# A minibinder for a ferredoxin subunit from Nitrospirota

An acidic protein surface with scattered hydrophobic patches poses a chemical problem: a binder must cover the greasy groups while compensating nearby polar atoms for the water they lose. The target here is the ferredoxin subunit of a non-heme iron oxygenase from Nitrospirota. All structures and binding effects below come from computer prediction, not laboratory measurement.

Target sequence: MARFIRIAAVEEVGEPGSVITASDGDHEYAIANIDGTYHVIDNDCIHQGGPLGLGTLNDGIIECPWHAWQFDAKTGACLTRTGTGVKCYDVKIEDGEIKIAIP

Starting binder, 74 residues: SEEEQIIRRMERKFERDMEMVREGRESKSFYRRFIDRYLAYMKRYYEKSDDPELYRRIYEAAKVVLRELEEEVQ

Here is the predicted structure of the unmutated complex.
Amino acid sequence: MARFIRIAAVEEVGEPGSVITASDGDHEYAIANIDGTYHVIDNDCIHQGGPLGLGTLNDGIIECPWHAWQFDAKTGACLTRTGTGVKCYDVKIEDGEIKIAIP
Amino acid sequence: SEEEQIIRRMERKFERDMEMVREGRESKSFYRRFIDRYLAYMKRYYEKSDDPELYRRIYEAAKVVLRELEEEVQ
């Protein structure tokens, strides 16, 4: 019984190449704009909880601002420690709002 | 040191985003929202972390940098 929740407006994310944090009240997400398409993963880096949405986004790769661990922004896969990653969410855009599927 | 590296990475991010605003590639309101979110996140994090003193110092360093930039974004 999946449902979609709104976590941000598309204009809050900014231009392609930008990444931000967003919250649904208790959970933090990282939102990446890759060539006009929006991707959402968990914000907490698996290393020590660093904020992925406050890092940098280059060529679809988010680099955590704390220890430079790298993640595929489209899938959540950790490139620094292969075989690990963070959760990636299904996204839909409605009326300029970014929504993600929650179980 | 770990602290210095974290601060340097965050400073590079701040400078990159401010440069986009100066070039007209991003809005001042976007950068203002980024600053607010960054400070709120760091404050929550150091209060909950298992090394709160390290992350408190990072939070204070971020505040100093962001106060200097705040005048440009209103």

Each step mutates the incumbent, the best design so far, and is compared with it.

## Where the binder's first two helices meet the target

Q: Does mutating methionine 10 to leucine leave predicted binding better or worse?

A: Far better, and this becomes the incumbent. The start has no reliable docked position, whereas Leu10, in helix 1, rests against target Pro65 and Trp66. Branched, less flexible leucine may fit this hydrophobic patch more firmly.

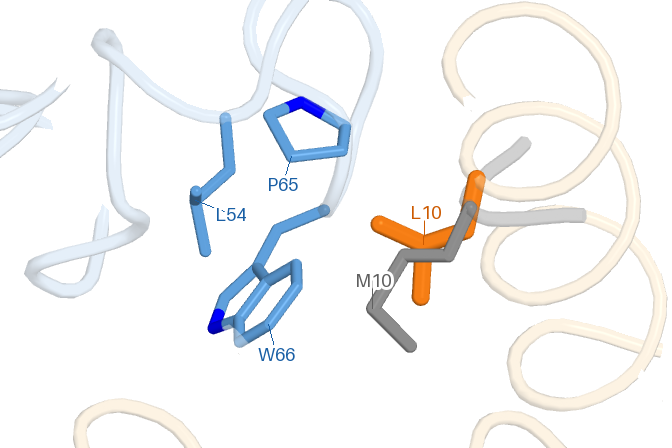
Methionine 10 to leucine (old side chain gray, new orange), with target Leu54, Pro65 and Trp66 in blue. Throughout, dashed lines are the polar contacts of just the one model drawn; a bond that most other predictions lack is treated as absent in the text.

Q: How does predicted affinity change with phenylalanine 30 to tyrosine plus methionine 42 to arginine?

A: It falls. In helix 2, Phe30 only grazes target Glu11; Tyr30 meets target Ser18 and Ile20 and hydrogen-bonds to the Val19 backbone. Arg42 reaches target Trp66, where Met42 has no steady partner. But binder Ile6, Arg9 and Leu10 lose packing on the Pro65–Trp66 patch, perhaps outweighing those gains. Neither mutation can be singled out.

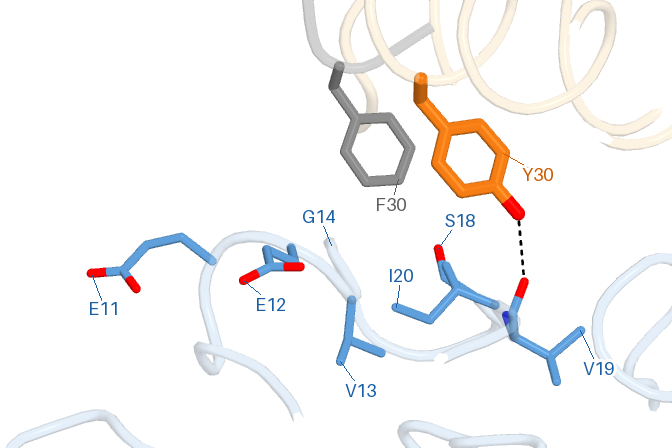
Phenylalanine 30 to tyrosine, with target Glu11, Ser18, Val19 and Ile20.

Q: Is the tyrosine 41 to aspartate version a better predicted binder?

A: Yes, and it is carried forward. In helix 2, Tyr41 lies against target Glu28; Asp41 instead contacts target Thr21 and Leu54, while binder Tyr45 gains packing and a hydrogen bond with target Asp44. Removing the bulky ring may let the helix settle.

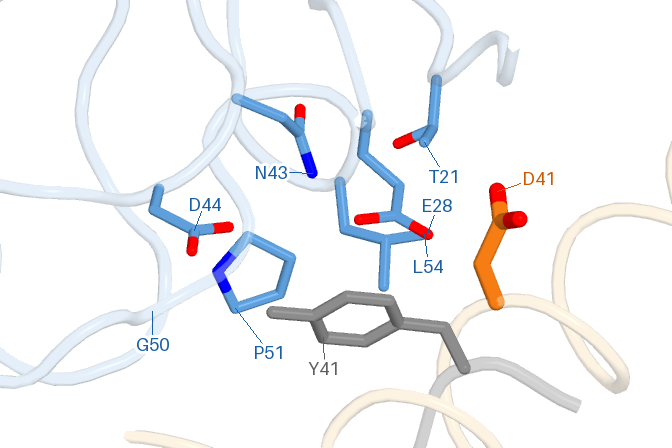
Tyrosine 41 to aspartate, with target Thr21, Glu28, Asp44 and Leu54.

## Around the target's Glu12

Q: Do arginine 12 to lysine and valine 21 to arginine together help or hurt predicted binding?

A: They help, and both join the incumbent. In helix 1, Arg12, Lys12 and Val21 all lack steady target contacts, but Arg21 hydrogen-bonds to the backbone of target Glu12 and Val13. Binder Arg16 also gains the target's Gly17 backbone, and binder Ser49 reaches target Trp66. Arginine's long reach is a plausible cause, though the mutations are not separated.

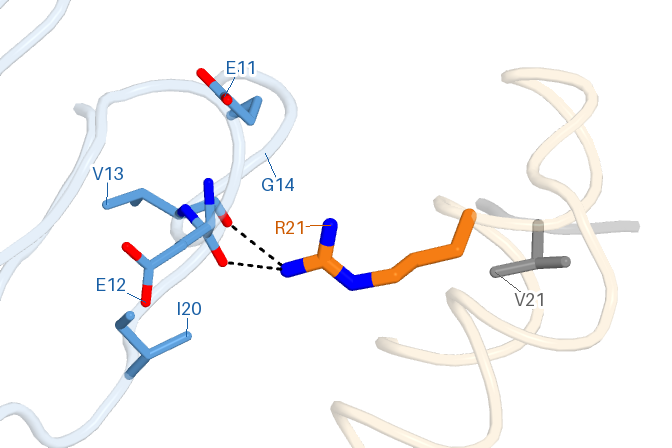
Valine 21 to arginine, with target Glu12 and Val13.

Q: What does arginine 37 to lysine do to predicted affinity?

A: It holds steady, so the incumbent stays. Both helix 2 residues hydrogen-bond to the backbone of target Thr21. Lysine trades a salt bridge with target Glu12 for packing on Ile20, suggesting that the bridge is replaceable.

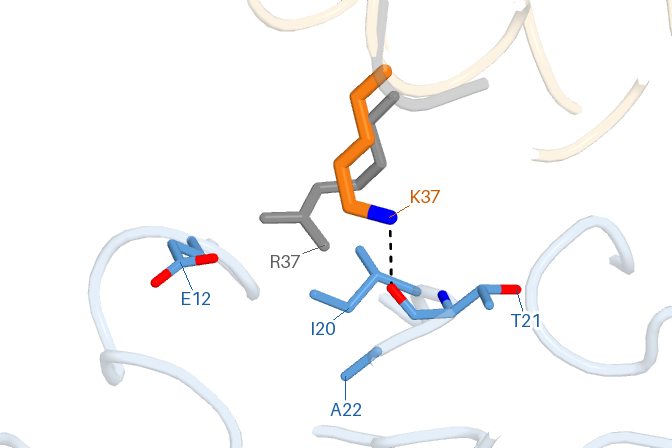
Arginine 37 to lysine, with target Glu12, Ile20 and Thr21.

Q: Does arginine 21 to tyrosine make a better predicted binder?

A: No, a poorer one. Arginine's backbone hydrogen bonds give way to glancing contact with target Val13, Glu15 and Ser18, and binder Arg16 loses its bond to target Gly17. This stretch seems to prefer a flexible, positively charged donor.

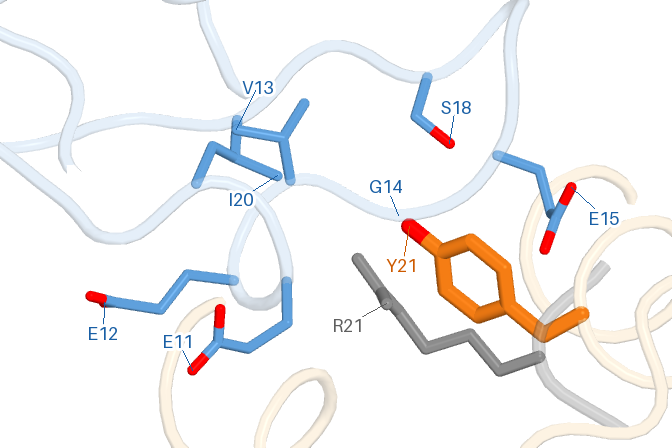
Arginine 21 to tyrosine, with target Glu12, Val13, Glu15 and Ser18.

## The target's Trp66 and the Gly17 turn

Q: Is predicted binding better or worse after tyrosine 55 to phenylalanine?

A: Far worse. Either ring, on helix 3, touches target Trp66, yet binder Arg16, Tyr45 and Ser49 each lose a contact. The hydroxyl may help organize the binder, but its own contacts do not explain the drop.

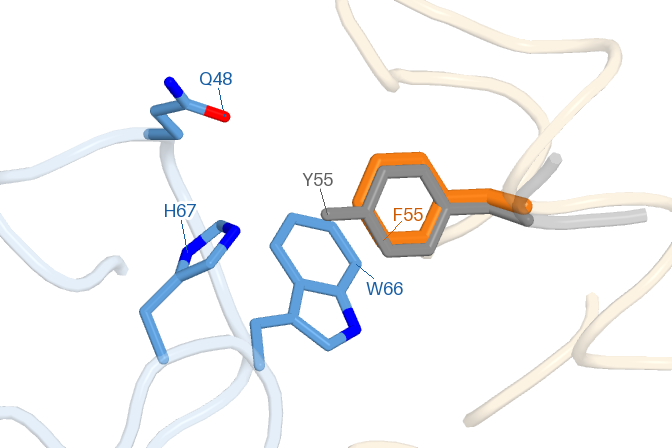
Tyrosine 55 to phenylalanine, with target Gln48, Trp66 and His67.

Q: Which way does methionine 20 to arginine move predicted affinity?

A: Down. Met20, in helix 1, lies on target Ser18; Arg20 shifts to Gly17, and binder Arg16 loses its bond there. Two arginines one helical turn apart may crowd or repel each other.

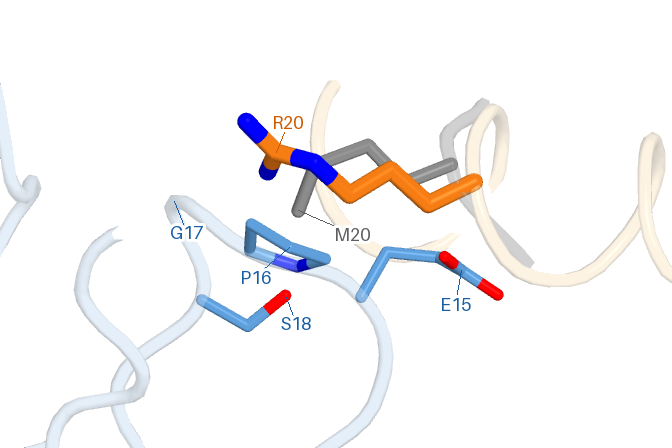
Methionine 20 to arginine, with target Gly17 and Ser18.

Q: Would tyrosine 45 to tryptophan be expected to give a better binder?

A: No, a much poorer one. Tyr45, in helix 2, covers target Asp44, Gly49, Gly50, Pro51 and Trp66 and hydrogen-bonds to Asn43 and Asp44. Tryptophan keeps the packing but loses both bonds, so a precisely placed hydroxyl probably matters.

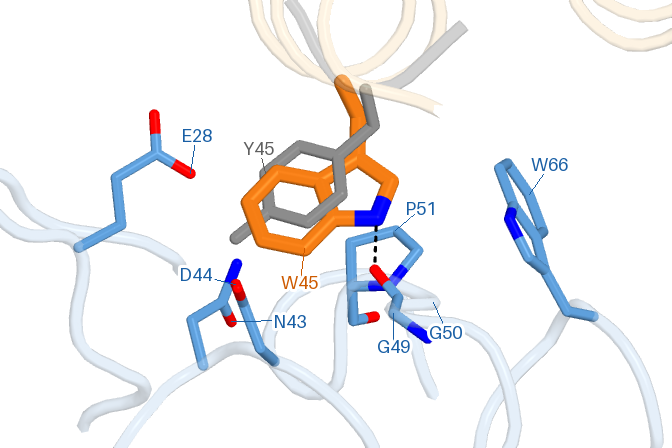
Tyrosine 45 to tryptophan, with target Asn43, Asp44, Pro51 and Trp66.

Q: Does isoleucine 6 to alanine leave predicted binding stronger or weaker?

A: Far weaker. Both helix 1 residues touch target Trp66, but a methyl group presumably covers much less of its ring. A new hydrogen bond from binder Tyr45 to target Glu28 does not compensate.

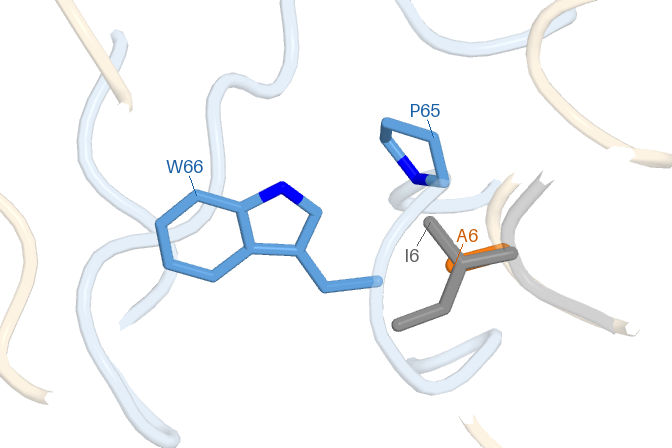
Isoleucine 6 to alanine, with target Pro65 and Trp66.

Q: How does predicted affinity respond to glycine 24 to alanine plus tyrosine 55 to phenylalanine?

A: It falls. Ala24, in helix 1, adds contact with target Glu15, but binder Glu26 now sits near that like charge. Phe55 retains target Trp66, while binder Tyr45 loses much of its packing. The drop is smaller than with Phe55 alone, so alanine may soften it.

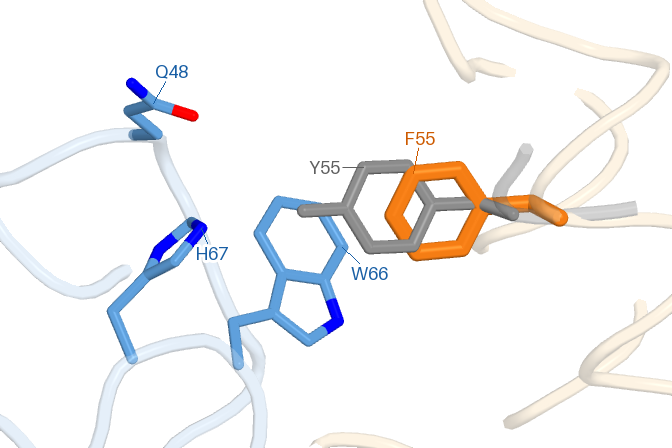
Tyrosine 55 to phenylalanine, with target Gln48, Trp66 and His67.

## The target's Leu54 and the surrounding surface

Q: Is the methionine 42 to phenylalanine version predicted to bind better?

A: No, much worse. In this incumbent Met42 touches target Leu54. Phenylalanine does too, but binder Arg16 loses its bond to target Gly17. A rigid ring may fit poorly and shift the helices.

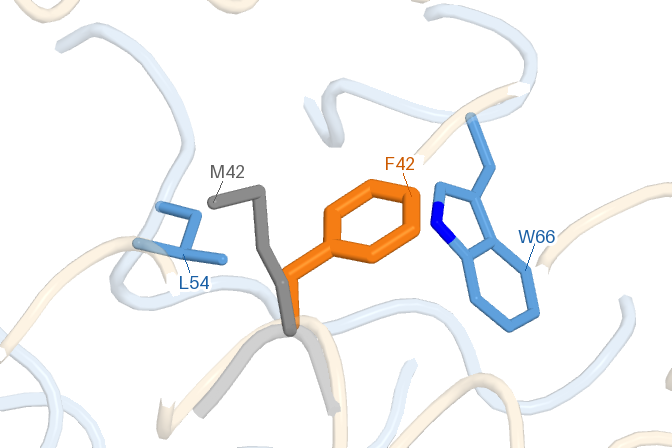
Methionine 42 to phenylalanine, with target Leu54 and Trp66.

Q: Do glutamate 2 to glutamine and aspartate 41 to leucine improve or worsen predicted binding?

A: Neither; it looks about equal, and the incumbent stays. Gln2, in helix 1, still touches target His67 but lacks glutamate's hydrogen bond. Leu41 keeps aspartate's contacts with target Thr21 and Leu54. Modest size may matter more than charge at 41, although the two mutations could offset each other.

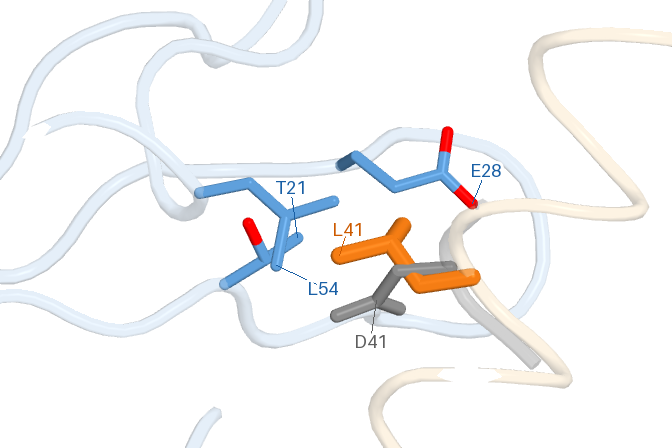
Aspartate 41 to leucine, with target Thr21, Glu28 and Leu54.

Q: What happens to predicted affinity on reverting leucine 10 to methionine?

A: It falls sharply, mirroring the first step. Both residues touch target Pro65, so the contacts alone do not explain it; leucine's shape is the likely difference.

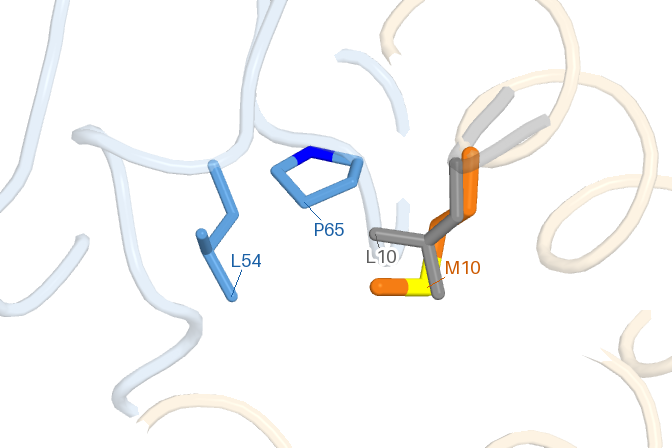
Leucine 10 to methionine, with target Leu54 and Pro65.

Q: Does tyrosine 38 to histidine yield a better predicted binder?

A: No, a weaker one. Tyr38, in helix 2, sits against target Leu54, which histidine merely brushes. The smaller, more polar ring probably covers that hydrophobic side chain less well.

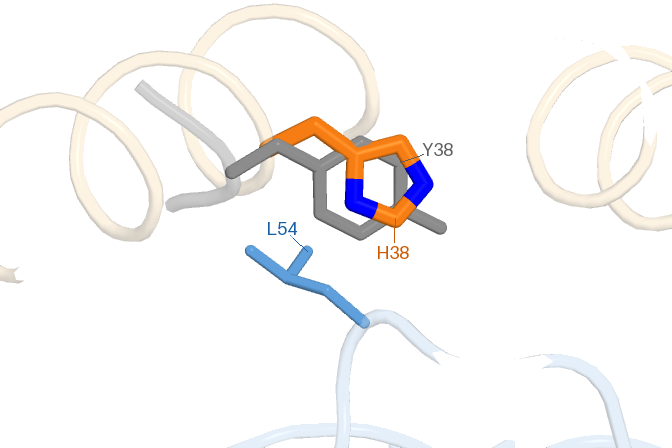
Tyrosine 38 to histidine, with target Leu54.

Q: Is predicted binding better or worse with isoleucine 6 to methionine plus tyrosine 45 to methionine?

A: Far worse. Met6 keeps target Trp66 and adds His67, but Met45 loses tyrosine's hydrogen bonds and retains only target Pro51 and Trp66. Binder Lys48 also loses its salt bridge with target Asp44. Given the tryptophan result, position 45 is suspect, though neither mutation is isolated.

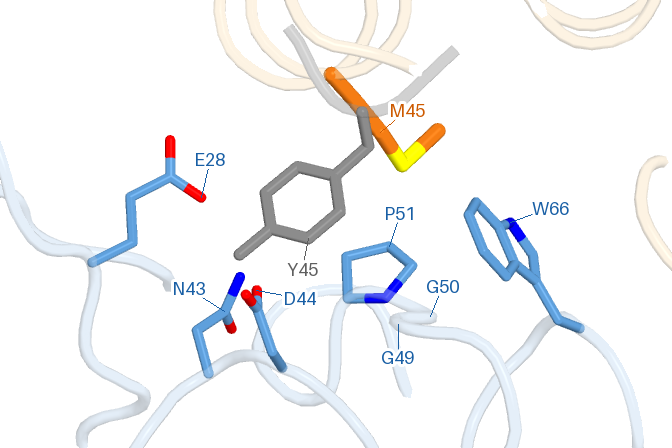
Tyrosine 45 to methionine, with target Asn43, Asp44, Pro51 and Trp66.

Q: How does phenylalanine 30 to arginine affect predicted affinity?

A: It drops. A faint contact with target Glu11 becomes a salt bridge, but binder Tyr45 and Ser49 leave target Trp66. An exposed ion pair may be worth less than that packing.

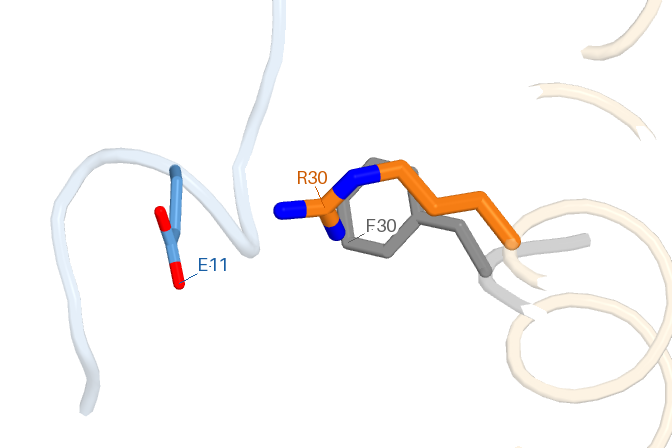
Phenylalanine 30 to arginine, with target Glu11.

Q: Is the phenylalanine 34 to leucine version expected to bind better?

A: No, far worse. Phe34, in helix 2, leans on target Glu12, while leucine has no steady target contact. Binder Leu10 gains target Trp66, but Tyr45 and Ser49 lose it. The large ring may both reach the target and brace the binder.

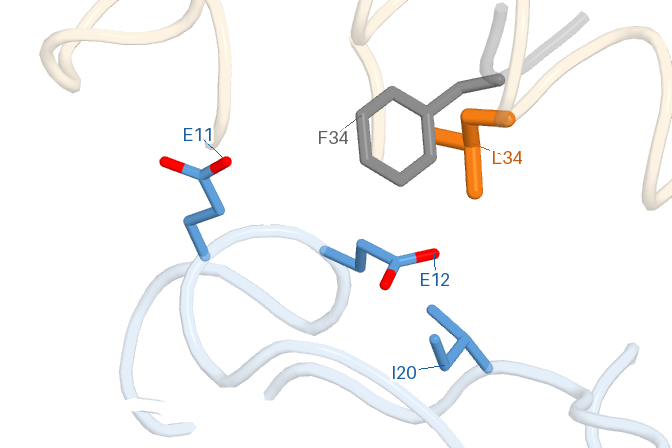
Phenylalanine 34 to leucine, with target Glu11, Glu12 and Ile20.

## What this target wants

The best design overall comes from step 4 and carries Leu10, Lys12, Arg21 and Asp41. It is predicted to bind far better than the start, with a confidently modelled interface.

Final binder: SEEEQIIRRLEKKFERDMEMRREGRESKSFYRRFIDRYLADMKRYYEKSDDPELYRRIYEAAKVVLRELEEEVQ

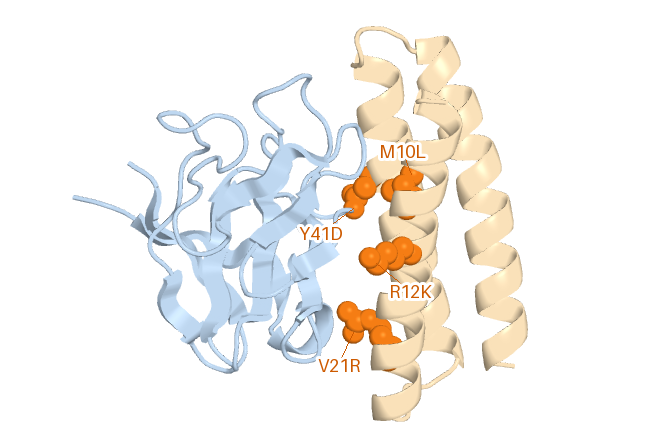
The final complex, target pale blue and binder pale orange, with side chains that differ from the start as orange spheres.

The predictions favor branched hydrophobic side chains, binder Ile6 and Leu10, on the target's Pro65–Trp66 patch, with Tyr55 alongside. Binder Tyr45 supplies both a ring and hydrogen bonds to target Asn43 and Asp44. Target Leu54 is best served by Tyr38, flexible Met42 and something smaller than tyrosine at 41, while Phe34 and Met20 extend the packing.

Around these, the modelled interface uses long, basic side chains. Binder Arg9, Lys13, Arg16, Arg21 and Arg37 hydrogen-bond to target backbone, with lysine tolerated at 37, and Arg44 and Lys48 pair with target Glu28 and Asp44.

The predictions argue against shrinking binder positions 6, 34 or 38, placing rings at 21, 41 or 42, replacing Leu10, Tyr45 or Tyr55 with near relatives, and adding arginine at 20 or 30 even though the target is acidic.